Researcher: The target is a Xanthomonadaceae cyclic di-GMP receptor with an atypical PilZ domain, possibly just one domain of the protein: MTPEQARHALFGEILTLEETRAARFLPGALLPAAVQDACAQGEALLRALAVIDDGAARSDEQDPQGEPALLRMEAKLDVLTLLVAELAAAQERGDPRQPLVWSARGVELVVSDPPAAGQQGLLRMRASDWLPTRLLLPAQVLAVQAESAGTRVWLAFVQLSPALQSALERHVFRIHRREVAQLRRER

The starting design is a 69-residue minibinder: SIRRRAERPVRDFLRRERGSGGISRSRLYERAKREIEPIYEEVKDDPDRLQEFVDAYSEVVLEVIRERQ

Where do they meet?

Modeller: Mainly along a largely hydrophobic helical stretch of the target, from Met73 to Ala89, which all three binder helices touch. The binder's second helix also hydrogen-bonds to target Asp37, Gln41 and Glu74, while its third reaches a target loop at Leu131 and Pro132. All structures and binding changes here are computed, not measured. Each candidate is compared with the template, the best design so far.

Researcher: What do Glu17Gln and Lys33Leu do, in the binder's first and second helices?

Modeller: The pair is predicted to impair binding. Glancing contacts with target Ala88 and Thr81 become real packing, and the binder's C-terminal end gains contact with target Trp130. However, binder Ser26 loses its hydrogen bonds to target Asp37 and Gln41, which may outweigh those gains.

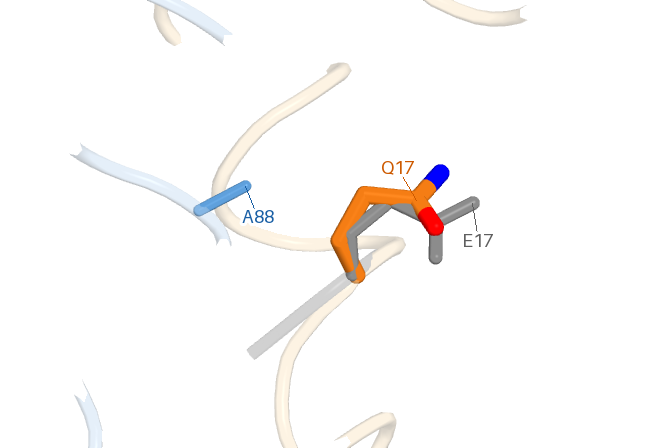
Glu17Gln near target Ala88, with the old binder laid onto the new pose, the old side chain gray, the new orange and the target blue. Dashes in these pictures mark polar contacts in a single prediction; a bond that most other predictions lack is treated as absent in the text.

Researcher: And Arg25Leu with Lys33Ala, both in the second helix?

Modeller: The calculation strongly disfavors them. Binder Arg25 lay against target Gln41 and Leu136 and made a backbone hydrogen bond to target Asp37, while binder Lys33 only grazed target Thr81. The candidate cannot be placed reliably. Losing arginine seems the likelier cause, but neither swap is isolated.

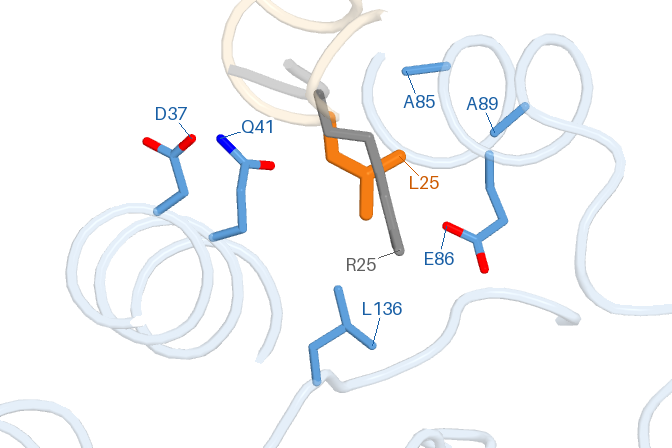
Arg25Leu among target Asp37, Gln41 and Leu136.

Researcher: What about Arg25Tyr with Leu28Ile, on that same helix?

Modeller: That candidate underperforms in silico. Tyrosine contacts target Ala89 and Leu136 but gives up arginine's contacts with target Asp37 and Gln41. Isoleucine keeps target Ala85 and Ala89 but loses Ala88. Binder Ser26 also loses its backbone bond to target Asp37, so a loosened polar anchor may contribute.

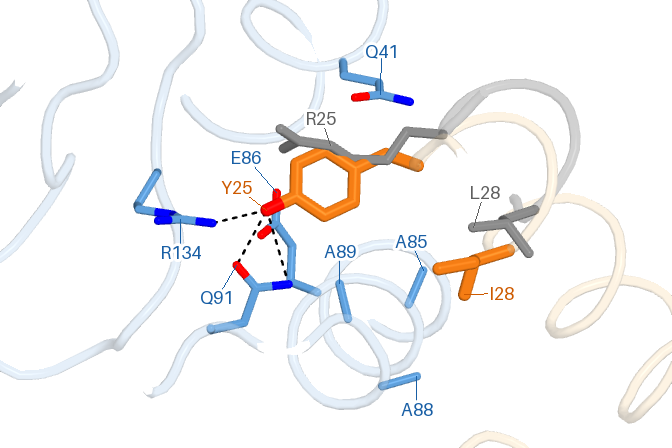
Arg25Tyr and Leu28Ile with target Gln41, Ala85, Ala88 and Ala89.

Researcher: How does Leu62Met fare, in the third helix?

Modeller: It is predicted to boost binding greatly, and becomes the template. Leucine touched only Leu131 in the target loop, whereas methionine reaches Pro132 too. Its longer, flexible, unbranched side chain probably follows this nonpolar surface more closely.

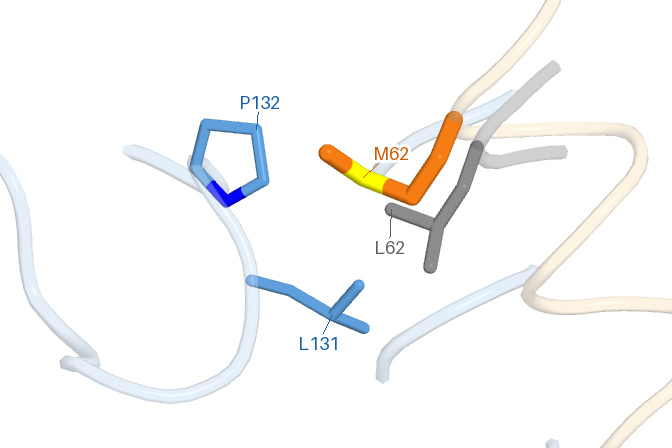
Leu62Met beside target Leu131 and Pro132.

Researcher: What happens with Ala32Val, in the second helix?

Modeller: It is predicted to destabilize the complex severely. Alanine rested on target Val84, and valine adds target Thr81. But binder Ser26 loses hydrogen bonds, binder Met62 leaves target Pro132, and binder Arg25 approaches the like charge of target Arg134. The branched side chain may wedge the surfaces out of alignment.

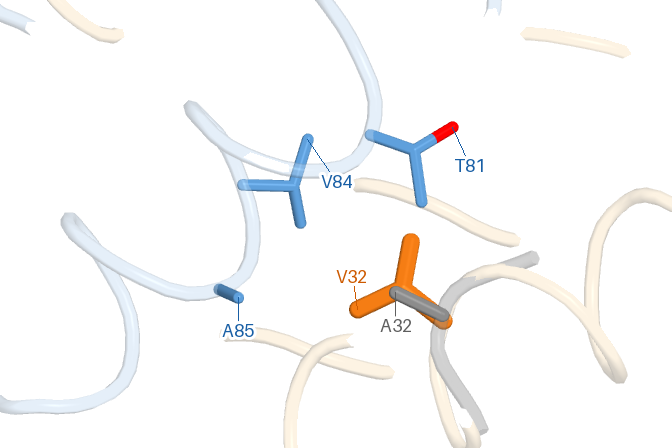
Ala32Val with target Thr81, Val84 and Ala85.

Researcher: And Leu14Phe in the first helix, together with Arg25Pro?

Modeller: They underperform badly in silico, leaving no trustworthy pose. Binder Leu14 sat against target Val84, Leu87 and Ala88, where a ring may be too bulky. Proline lacks both arginine's reach and the backbone NH that probably bonds to target Asp37. Either swap could be responsible.

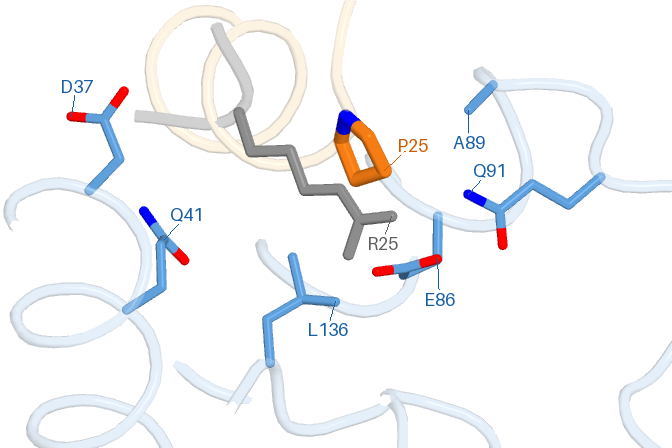
Arg25Pro near target Asp37, Gln41 and Leu136.

Researcher: What about Ser58Ala and Val61Thr, in the third helix?

Modeller: The calculation favors the pair, and both enter the template. Alanine keeps serine's contact with target Leu80, while threonine keeps target Leu83 but loses Leu80. Binder Tyr57 gains packing against target Thr81, and binder Ala32 eases off target Val84. Alanine suits a helix and a nonpolar neighbour, which could help, but the credit cannot be divided.

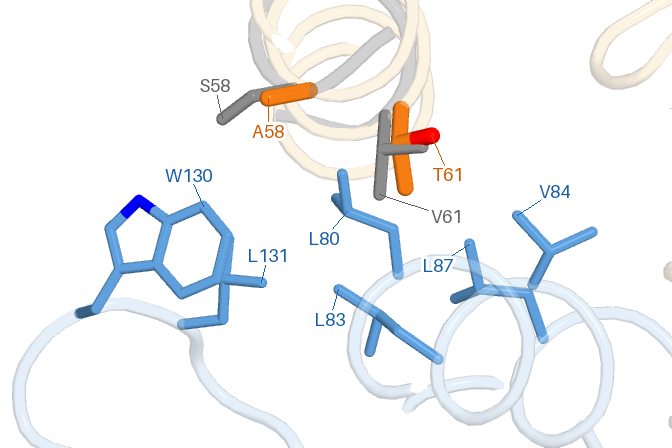
Ser58Ala and Val61Thr with target Leu80, Leu83, Val84 and Leu87.

Researcher: How does Tyr40Asp do, in the second helix?

Modeller: It is predicted to diminish binding sharply. Tyrosine lay against target Glu74 and Leu77 and hydrogen-bonded to that glutamate. No dependable pose emerges with aspartate, which plausibly removes the packing and brings a negative charge near an acidic residue.

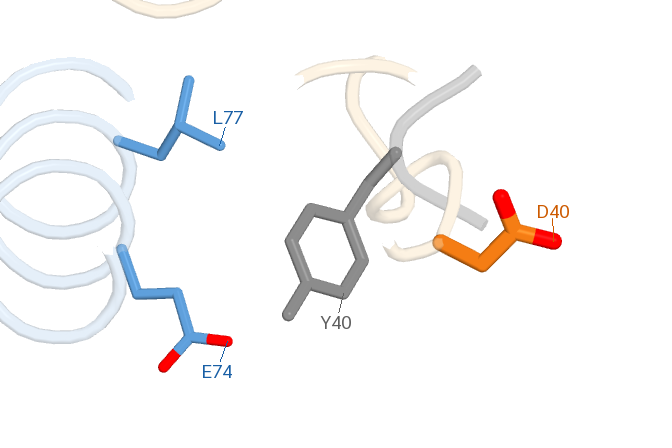
Tyr40Asp laid onto the earlier design's pose, near target Glu74 and Leu77.

Researcher: And Tyr29Ser, earlier in that helix?

Modeller: It is heavily disfavored by the calculation. Tyrosine covered target Thr81 and Leu82 and hydrogen-bonded to target Asp78. The candidate's placement is uncertain, but serine is probably too short for either job, despite its hydroxyl.

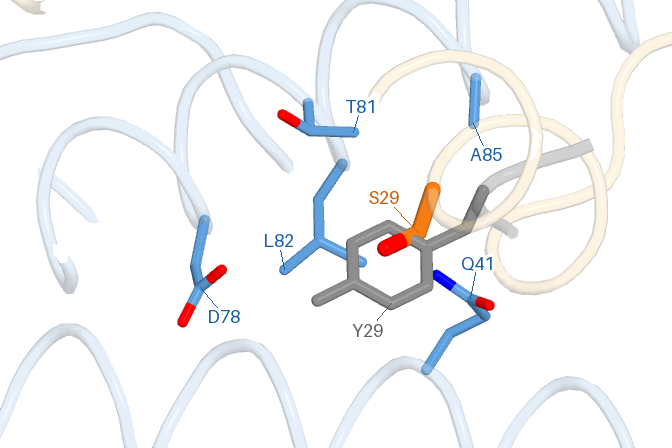
Tyr29Ser laid onto the earlier design's pose, with target Asp78, Thr81 and Leu82.

Researcher: What about Tyr29Phe with Ser24Ala, in the loop before that helix?

Modeller: Together they are predicted to impair binding greatly. Phenylalanine packs against target Asp78, Thr81 and Leu82 but loses the hydrogen bond. Binder position 24 only skims target Asp37 either way. Although the loop gains backbone bonds to target Ala88, binder Arg25, Ser26 and Leu28 each lose a contact. Serine often caps the start of a helix, so removing it may unsettle this segment, though the pair cannot establish that.

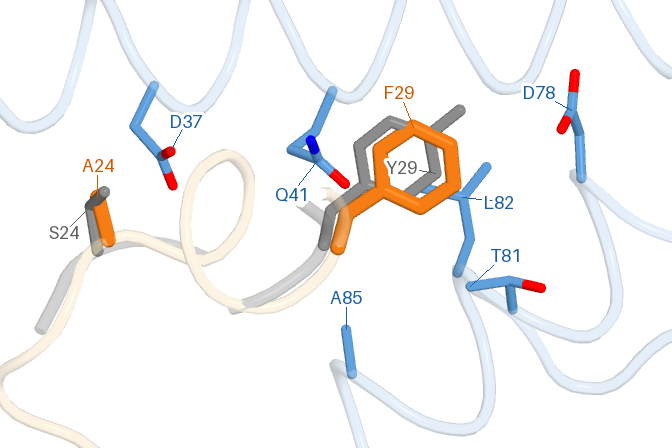
Ser24Ala and Tyr29Phe with target Asp37, Asp78, Thr81 and Leu82.

Researcher: And Tyr29Phe with Arg18Tyr, in the loop after the first helix?

Modeller: This candidate outperforms the template in silico and replaces it. Binder Arg18 had no steady partner, whereas tyrosine lies against target Ala90 and Glu92 and hydrogen-bonds to the latter. Phenylalanine keeps target Thr81 and Leu82 without the Asp78 bond. New hydrogen bonds also join binder Gly19 to target Ala88 and binder Arg25 to target Gln91. Neither swap earns sole credit, but the contrast with serine suggests that binder position 29 needs its ring more than its hydroxyl.

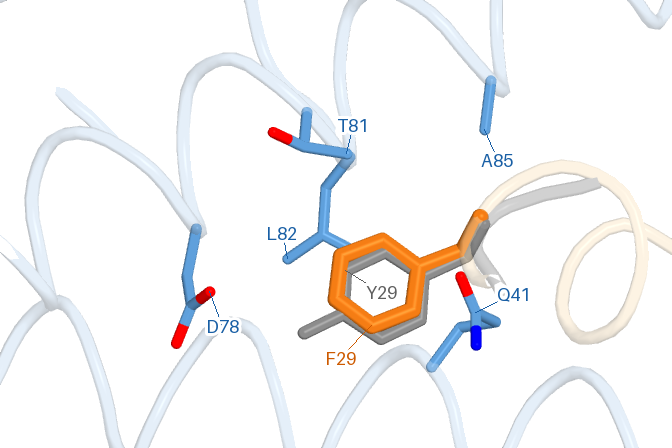
Tyr29Phe beside target Asp78, Thr81 and Leu82.

Researcher: How do Leu14Phe and Ser26Arg fare, in the first and second helices?

Modeller: They are predicted to destabilize the complex markedly, and no reliable pose remains. Leucine contacted target Leu87 and Ala88, and serine hydrogen-bonded to target Asp37 and Gln41. Both replacements are larger and could crowd those sites. Leu14Phe again has a partner swap, so its own effect is unknown.

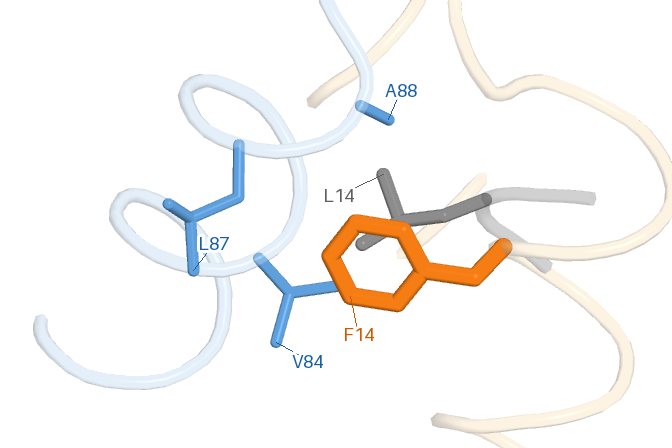
Leu14Phe with target Val84, Leu87 and Ala88.

Researcher: What does Ala32Val do on the current template?

Modeller: The calculation again strongly disfavors it, this time without a credible placement. Alanine now only brushes target Thr81 and Val84, but light contact apparently does not mean spare room. Valine's weaker preference for helices may also matter.

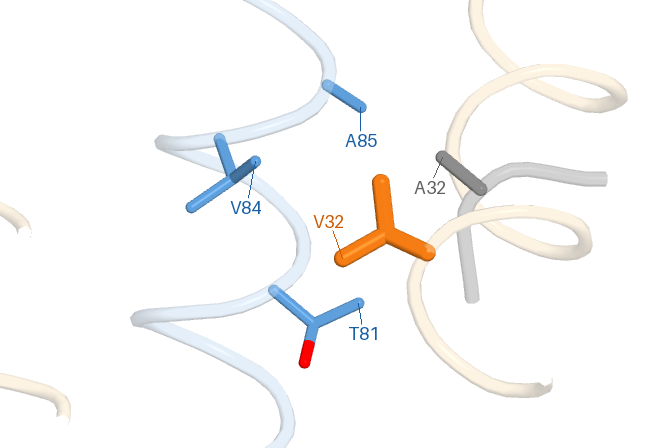
Ala32Val near target Thr81, Val84 and Ala85.

Researcher: And Glu17Asp in the first helix, with Gln69Arg at the binder's C-terminus?

Modeller: The pair underperforms by a wide margin in silico. The original residues hardly touched target Ala88 and Glu92, respectively, and the candidate has no dependable pose. The contacts do not explain this result.

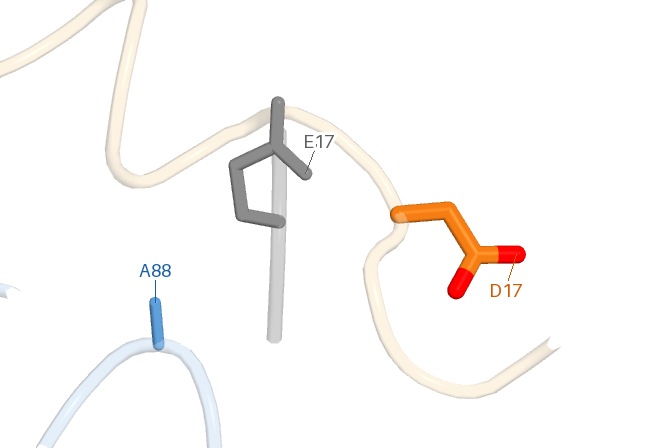
Glu17Asp beside target Ala88.

Researcher: What about Arg25Tyr alone?

Modeller: It is predicted to diminish binding substantially, leaving the pose unresolved. Arginine made a backbone bond to target Asp37, hydrogen-bonded to target Gln91, and packed against target Gln41, Gln91 and Leu136. Despite the nearby positive charge of target Arg124, its flexible stem and polar tip seem to fit better than a rigid ring.

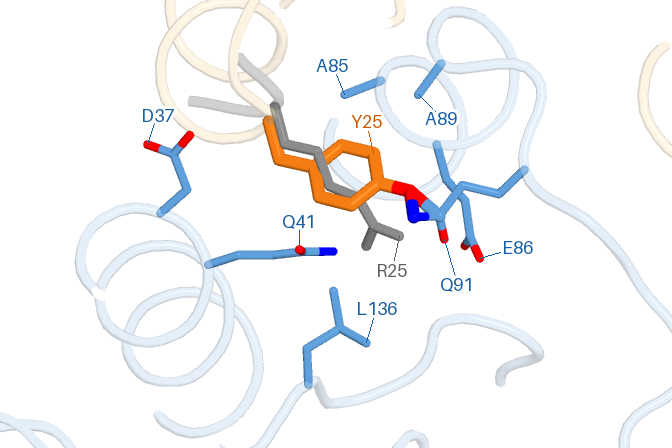
Arg25Tyr among target Asp37, Gln41, Gln91 and Leu136.

Researcher: Which design is best overall?

Modeller: The one carrying Arg18Tyr, Tyr29Phe, Ser58Ala, Val61Thr and Leu62Met: SIRRRAERPVRDFLRREYGSGGISRSRLFERAKREIEPIYEEVKDDPDRLQEFVDAYAEVTMEVIRERQ

The calculation favors it far above the start and is confident in its interface, though real binding is unknown.

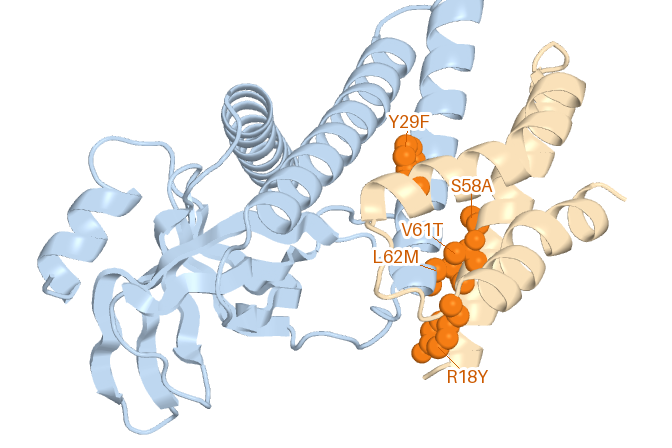
The whole final complex, with the target pale blue, the binder pale orange and side chains that differ from the start as orange spheres.

Researcher: So what does this target want from a binder?

Modeller: The predictions favor a hydrophobic face along the target helix, supplied by binder Phe13, Leu14, Leu28, Ile36, Leu50, Phe53, Val54, Tyr57 and Ile65. They favor an aromatic ring at binder position 29, tyrosine at 40 to bond with target Glu74, and flexible methionine at 62 against the target loop, the only gain traced to a single swap. Binder Arg25 and Ser26 provide a polar anchor at target Asp37 and Gln41. Binder Tyr18, Ala58 and Thr61 are favored too, but only as members of pairs.

The predictions argue against replacing binder Arg25, trading the rings at 29 or 40 for small polar groups, or enlarging binder Ala32 to valine. Extra packing appears worthwhile when the polar anchor stays intact.